# Fitting a minibinder to an MPN domain-containing protein

This site on an MPN domain-containing protein mixes oily side chains with charged and polar ones. Covering the first kind can pay, but stripping water from the second costs energy unless the binder supplies a partner. Our 91-residue minibinder has to manage both.

Target sequence: MLETLKNHFAIAKEELGFYGFENTSLQNLLAVLIGPKANPVVTGQLSSLGVKRLSSLSKEELLQYEGIGETTADRIIACIGLAGLLNKFKFEECYIVRSPEDAAKYMADMSTLDQEHFEVLFLNSKNVVIGRKTIFKGSLNASIVHPREIFREAVKLSAASIIAGHNHPSGDPYPSREDIEVTKRLSEAGKLVGIDLLDHIIIGHHGNFTSLKEKGYC

Starting binder: GKKEKEKNIKILREAVKYWKELIKRVKKLGRRMKKFGKLATKFFKKEGDPDFAEYLRRKTKRDLKRNKRFLKKVKRVLKEAKRLLKKVKKS

This is the structural model for those sequences.
């Protein structure tokens, strides 16, 4: 019996190490924190509370769970404290794209460029920008936008999705025929490779932009 | 005693439930890995980047093999948990 329970910790560590924290359940993250004494009943009970209630448990409340002693309870509380610090840091330092407006704000610096720049934002599964790259400078042309180069970078960064963006030096964010063609081409390539193009943002002047997703082109 | 037996039965039932749920998740991740690897390999081969396509093919094969080995390990642990649960119930 105890050997079967000890497998919980070992399996949780292997899942975390192989699949990464994004693909590891809360129950298994807790198993790693608790250590070799972790059992599925306790980690199940704790995980079923949800993150909000779990994060508010006192040390005294944690000590009521079998296999959670004082050191383990302190470790859980410290982890929750660290997560709180990381959330505050991420809010202040990382950029989450929740809307076309968010993407446009992120790329707003392009509004002052004297020629067209075509750029790609690389996003993780939580829509956090994890990379930004200029693909080319000059007039946008579907024949010179090569999906393989964009998506190779996306694969290397482990991006879940991408957002394309470019500026119109004229300040008018109205899409050209070439803009639409590039958007459709990248959208189709994204579906084929399994890394979706979420939007293509055209940056104009004075905060003006066009979302080609909102216009139905991706 | 009798309370110890009932406590052990509860623990083993939760362990069985946990291992079953983990098996489902590992299978889902394996299917996702296979689908992505197949799509991405085909895409880069078609786009004229056979070296990167071969890299993705090899990575996918390696990851699927590791996923299969992990799945077998979890299934073995589930079988053991079920065997122990049956044994404790009989005693």
């Amino acid at each position: 019996m105890l050997e079967t329970l000890k497998n919980h910790f070992a399996i949780a560590k292997e899942e975390l190490g192989f699949y990464g924290f994004e693909n590891t359940s809360l129950q298994n993250l807790l198993a790693v924190l608790i250590g070799p004494k972790a059992n599925p009943v306790v980690t199940g009970q704790l995980s079923s509370l949800g993150v909000k209630r779990l994060s508010s448990l006192s040390k005294e409340e944690l000590l009521q769970y079998e296999g959670i002693g004082e050191t383990t309870a302190d470790r859980i509380i410290a982890c929750i404290g660290l997560a709180g610090l990381l959330n505050k840091f991420k809010f202040e330092e990382c950029y989450i794209v929740r809307s076309p407006e968010d993407a446009a704000k992120y790329m707003a610096d392009m509004s002052t460029l004297d020629q067209e720049h075509f750029e790609v934002l690389f996003l993780n599964s939580k829509n956090v920008v994890i990379g930004r790259k200029t693909i080319f400078k000059g007039s946008l042309n579907a024949s010179i936008v090569h999906p393989r180069e964009i998506f190779r970078e996306a694969v290397k960064l482990s991006a879940a999705s991408i957002i394309a963006g470019h500026n119109h030096p004229s300040g008018d964010p109205y899409p050209s025929r070439e803009d639409i063609e590039v958007t459709k081409r990248l959208s189709e390539a994204g579906k084929l490779v399994g890394i979706d193009l979420l939007d293509h943002i055209i940056i104009g002047h004075h905060g003006n932009f066009t979302s080609l997703k909102e216009k139905g082109y991706c | 005693g009798k309370k110890e037996k009932e406590k052990n039965i509860k623990i083993l039932r939760e362990a069985v439930k946990y291992w079953k749920e983990l098996i489902k998740r590992v299978k889902k991740l394996g299917r996702r890995m296979k689908k992505f690897g197949k799509l991405a390999t085909k895409f880069f081969k078609k786009e004229g980047d056979p070296d990167f396509a071969e890299y993705l093919r090899r990575k996918t094969k390696r990851d699927l093999k590791r996923n299969k080995r992990f799945l077998k390990k979890v299934k073995r642990v589930l079988k053991e948990a079920k065997r122990l649960l049956k044994k404790v119930k009989k005693s």

All structures and outcomes here are computed, not measured, and real binding may differ. Each variant is built on and compared with the incumbent, the best design so far. The starting design has no reliably predicted position on the target.

## The binder's two helices and their connecting loop

Q: If I introduce G48→E, D49→T and F70→K, does predicted binding go down?

A: Yes, it drops. Two substitutions alter the binder's loop, and the third swaps a ring for a charge on its second helix. Neither design docks convincingly, so contacts cannot explain the loss.

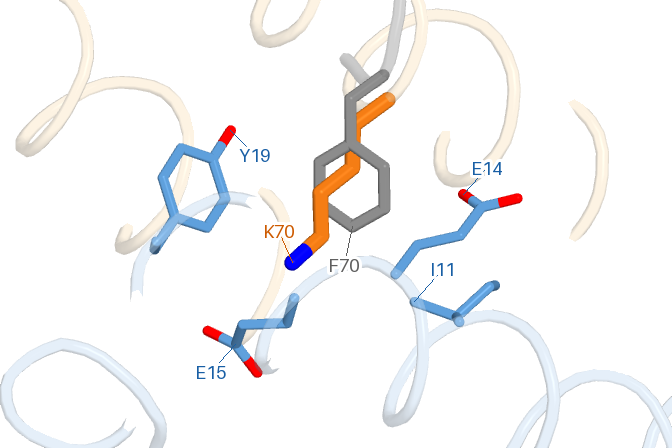
F70→K with target I11, E14, E15 and Y19; close-ups show the old side chain in gray, the new in orange and target residues in blue. Each close-up shows one of several predicted models, with close polar atoms joined by dashes; a bond that most other predictions lack is treated as absent in the text.

Q: What verdict would you give L12→K and F43→L?

A: Neutral; predicted binding is flat. The model does place this variant: on the first helix, L43 rests against the target's nonpolar A189 and V193, while K12 grazes target M1. Still, the starting design stays.

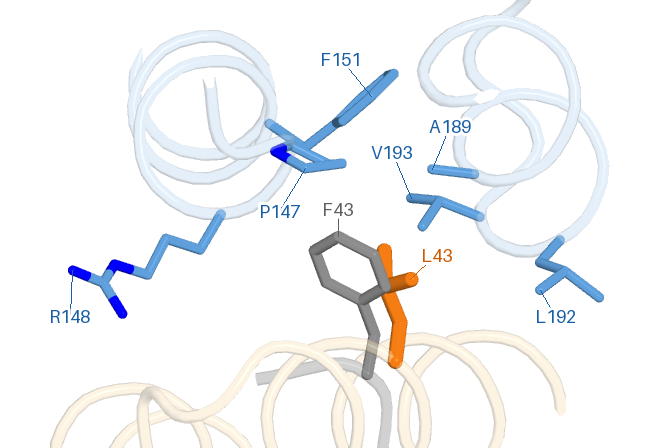
F43→L with target P147, R148, F151, A189, L192 and V193.

Q: Is predicted binding gained or reduced with L12→Y and F43→D?

A: Reduced. The same positions now receive a ring and an acid. Aspartate may suit an oily patch poorly, but without a dependable pose that is a guess.

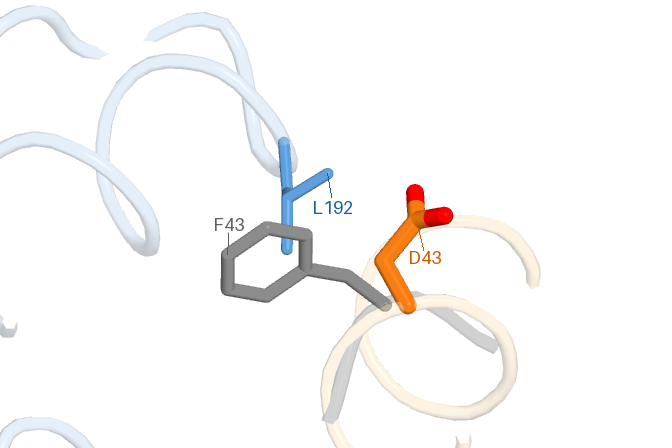
F43→D with target L192, the old binder overlaid on the new pose.

Q: If I introduce I11→F and R66→H, does modelled binding fall?

A: No, it holds steady. Neither extra bulk on the first helix nor a shorter side chain on the second comes with a settled pose, and the pair is set aside.

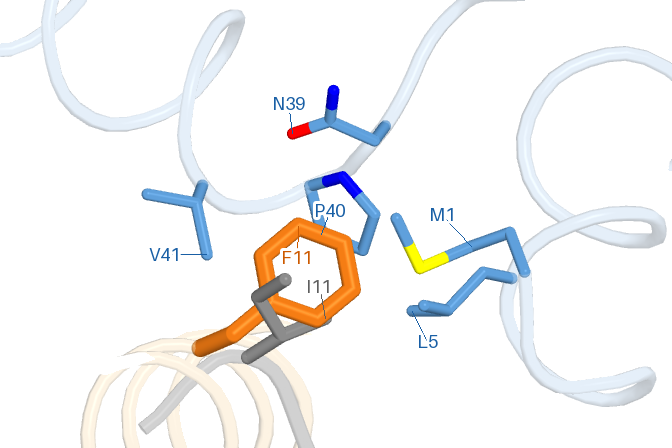
I11→F with target M1, L5, N39, P40 and V41.

Q: What is your verdict on L29→H and V74→I?

A: Neutral; computed binding is level. On the first helix, H29 lies against target Y19 and N23, and on the second, I74 meets target I11. Again a pose emerges without displacing the starting design.

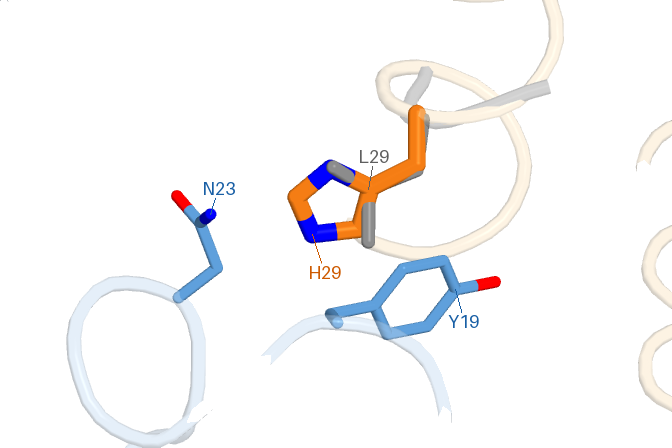
L29→H with target Y19 and N23.

Q: Is predicted binding gained or reduced with L22→F, M33→R and F52→Y?

A: Neither; it's about the same. The first helix takes a ring and a charge, the second a hydroxyl. Placement remains uncertain, leaving no contacts to interpret, and none is kept.

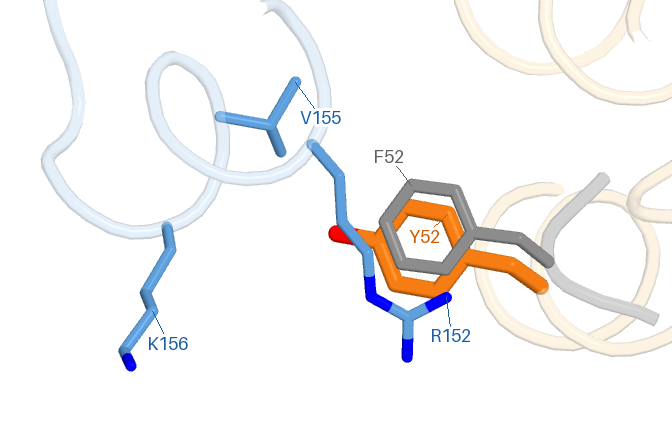
F52→Y with target R152, V155 and K156.

## Along the target's first helix

Q: So if I introduce K10→Q and V77→F, does predicted binding go down?

A: No, it goes up, and this variant becomes the incumbent. The binder now docks, with F77 on its second helix against target N7 and I11, while Q10 on its first finds no lasting partner. The ring plausibly covers surface that valine cannot reach, though neither substitution is tested alone.

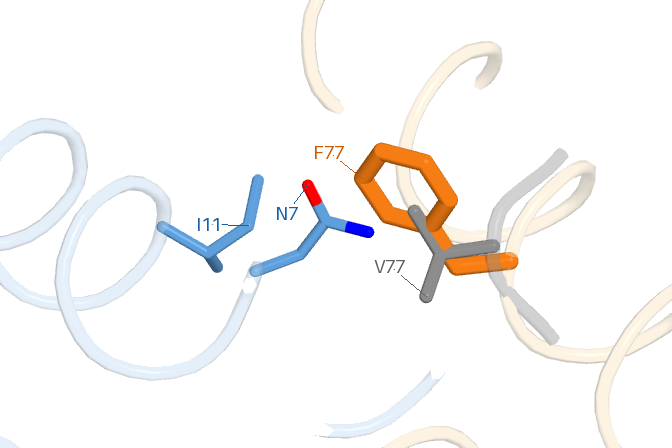
V77→F with target N7 and I11.

Q: How would you judge L22→R and F70→E?

A: Strongly unfavourable; predicted binding falls sharply. In the incumbent, F70 nestles among target I11, E14, E15 and Y19, and L22 on the first helix skims target I11, E15 and N28. The variant loses its reliable pose. Glutamate would remove hydrophobic cover and face two acids, a likely cause, although the arginine may contribute.

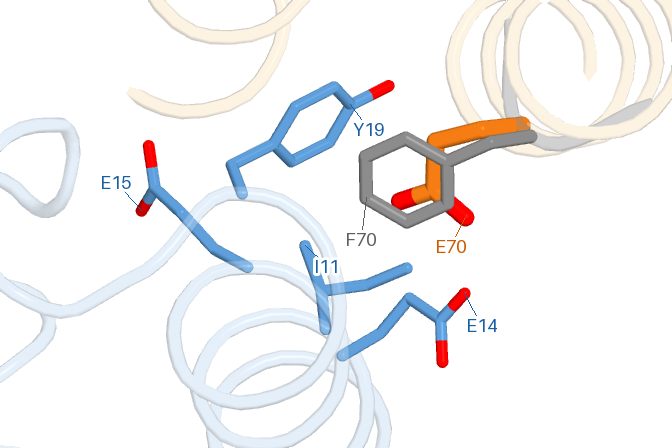
F70→E with target I11, E14, E15 and Y19.

Q: Is modelled binding gained or reduced with W19→Y and L84→E?

A: Neither, so the incumbent stays. On the first helix, W19 presses against target N7 and I11, whereas the smaller tyrosine only brushes T4, N7, H8 and I11. Near the second helix's end, E84 turns a glancing contact with target T4 into a hydrogen bond. Elsewhere, contacts form with target L2 and E66 while one with P40 goes, so gains and losses may cancel.

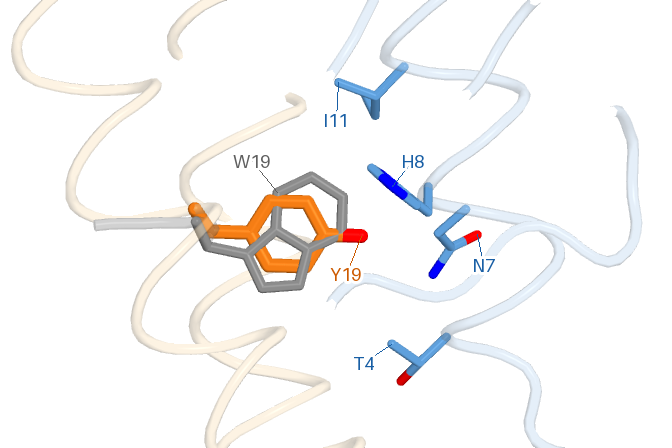
W19→Y with target T4, N7, H8 and I11.

Q: If I introduce Y18→M and R66→Y, does computed binding drop?

A: No, it rises, and both carry forward. On the second helix, Y66 keeps arginine's contact with target F18 and adds packing and a hydrogen bond to E14, a natural job for a ring bearing a hydroxyl. On the first, M18 still touches target H8, Q27 and P40 but gives up tyrosine's hydrogen bonds to H8 and N28. Among other shifts, binder K7 gains a salt bridge to target E66, so the credit cannot be apportioned.

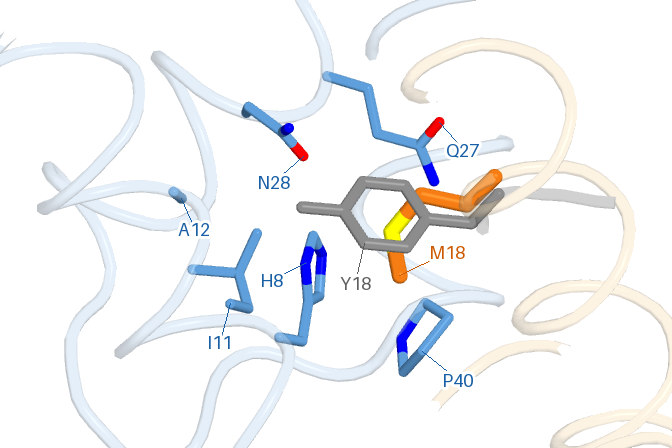
Y18→M with target H8, I11, A12, Q27, N28 and P40.

## The target's aromatic residues and their charged neighbours

Q: What verdict would you give F44→E and Y66→K?

A: Neutral; predicted binding is flat, and neither is kept. Late in the first helix, F44 lies across target R148, F151, R152 and V155, while E44 holds no stable contact. K66 retains target F18 but loses E14. Neighbouring contacts rearrange, but they do not clearly explain why these losses cost so little.

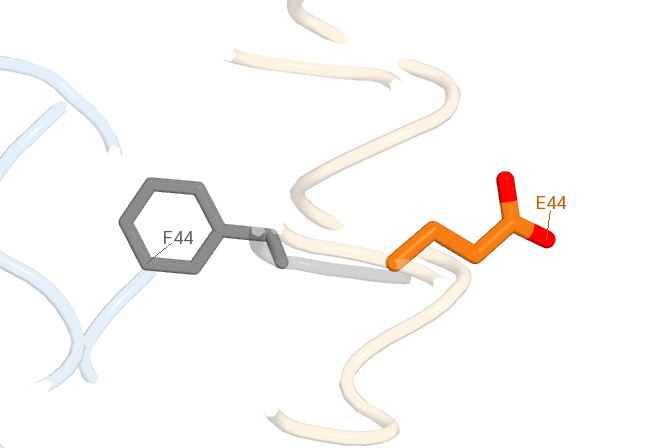
F44→E, the old binder overlaid on the new pose, with no target residue near enough to draw.

Q: Is predicted binding gained or reduced with F70→Q and K73→E?

A: Greatly reduced. The incumbent's F70 sits among target I11, E14, E15 and Y19, and K73, a helical turn away, touches target I11 and forms a salt bridge with E14. The variant has no dependable placement. Losing the ring and setting an acid opposite an acid could each be responsible.

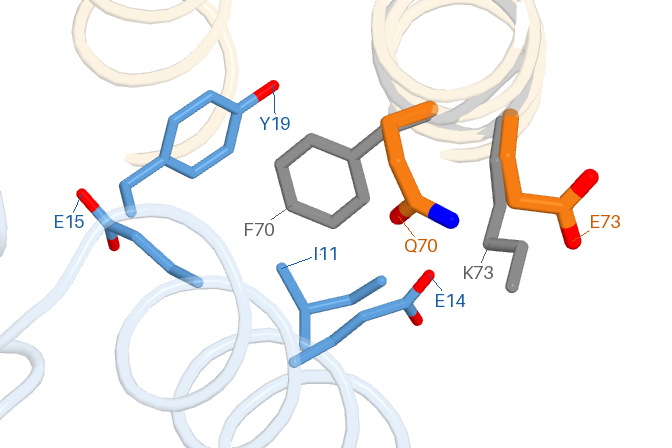
F70→Q and K73→E overlaid on the earlier pose, with target I11, E14, E15 and Y19.

Q: If I introduce V26→T and Y66→H, does modelled binding go down?

A: No, it holds steady, and the incumbent remains. H66 preserves the hydrogen bond to target E14 and the contact with F18, suggesting that one polar ring can replace another. On the first helix, T26 touches target Y19 more lightly than valine does, while binder V74 picks up target I11.

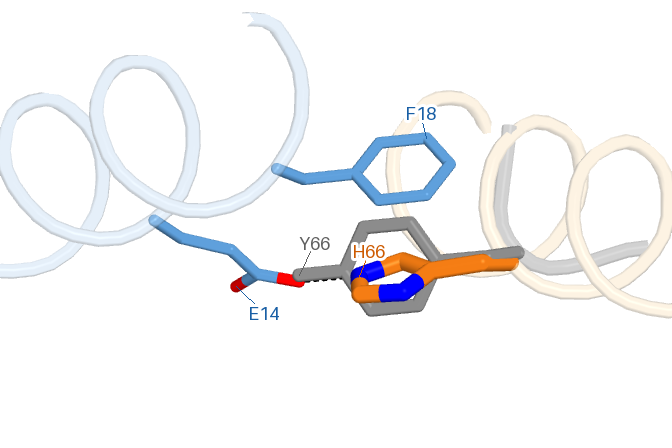
Y66→H with target E14 and F18.

## Toward the ends of the interface

Q: What is your verdict on W19→Y and E80→Q?

A: Favourable; predicted binding goes up, and both join the incumbent. Binder Y19 keeps target I11 but releases N7. On the second helix, Q80 just reaches that asparagine, where E80 has no steady partner. The earlier variant containing W19→Y is neutral, which hints at a role for Q80, but the background has changed too.

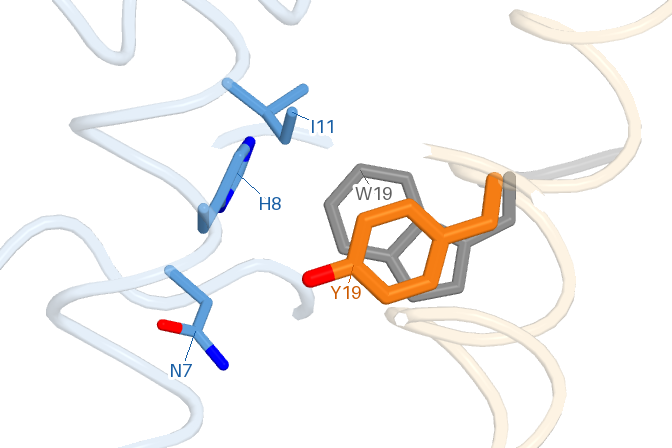
W19→Y with target N7, H8 and I11.

Q: Is predicted binding gained or reduced with F43→I, F44→K and L84→E?

A: Gained, and all three are kept. F43 covers target P147, R148, F151, A189 and V193, whereas I43 meets only L192, and K44 abandons F44's patch around target R152. At the other end, E84 replaces a faint touch on target T4 with packing against L2 and E3 and hydrogen bonds to T4 and the backbone of E3 and T4.

A carboxylate suits the exposed backbone amides where a helix begins, which may outweigh the lost packing. Yet L84→E also appears in a neutral variant, so the gain belongs to this combination.

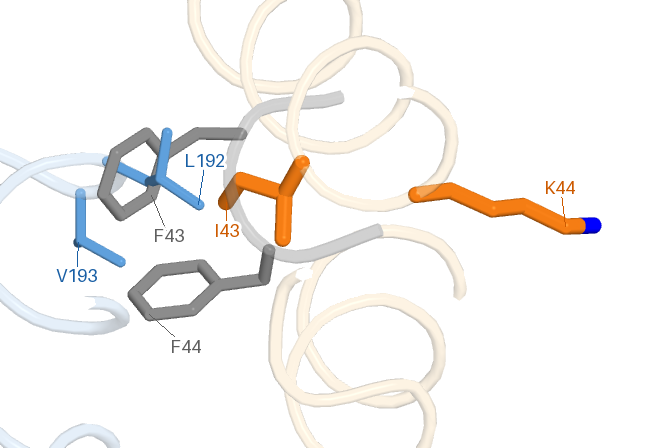
F43→I and F44→K with target L192 and V193, the old binder overlaid on the new pose.

## The whole interface

The best design carries K10→Q, Y18→M, W19→Y, F43→I, F44→K, R66→Y, V77→F, E80→Q and L84→E. Its predicted binding is far better than the start's, and its interface is modelled with confidence.

Final binder: GKKEKEKNIQILREAVKMYKELIKRVKKLGRRMKKFGKLATKIKKKEGDPDFAEYLRRKTKRDLKYNKRFLKKVKRFLKQAKRELKKVKKS

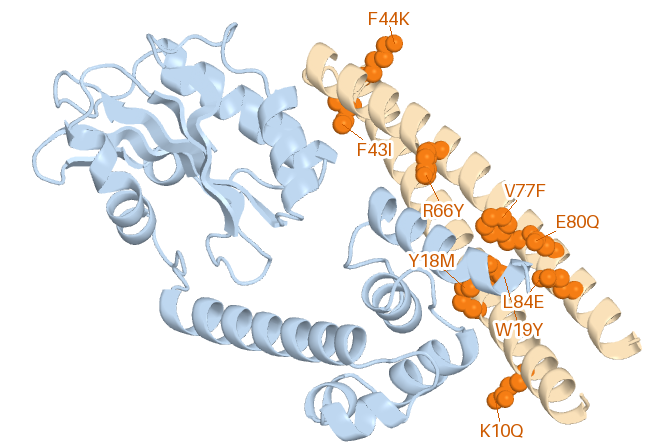
The final complex, with the target pale blue, the binder pale orange and side chains that differ from the start as orange spheres.

The predictions favour hydrophobic cover over target I11 and Y19, supplied by binder Y19, L22, V26, L29, F70, V74 and F77, with aromatic rings at 70 and 77. The neighbouring acids get partners: binder K73 and R25 form salt bridges with target E14 and E15 respectively. Binder position 66 suits a hydrogen-bonding ring, though lysine is tolerated in one combination.

At one end, the favoured design offers polar Q80 to target N7 and acidic E84 to the start of the same helix. At the other, binder F36, L39, I43 and F52 cover the region around target L192 and V193, and D49 pairs with target R185. Large rings at binder positions 43 and 44 appear dispensable.

The predictions argue most against a charged or polar replacement for binder F70: every such variant fares worse, although each carries other substitutions. Arginine at 22 and acids at 43 or 73 are also suspect, on thinner evidence.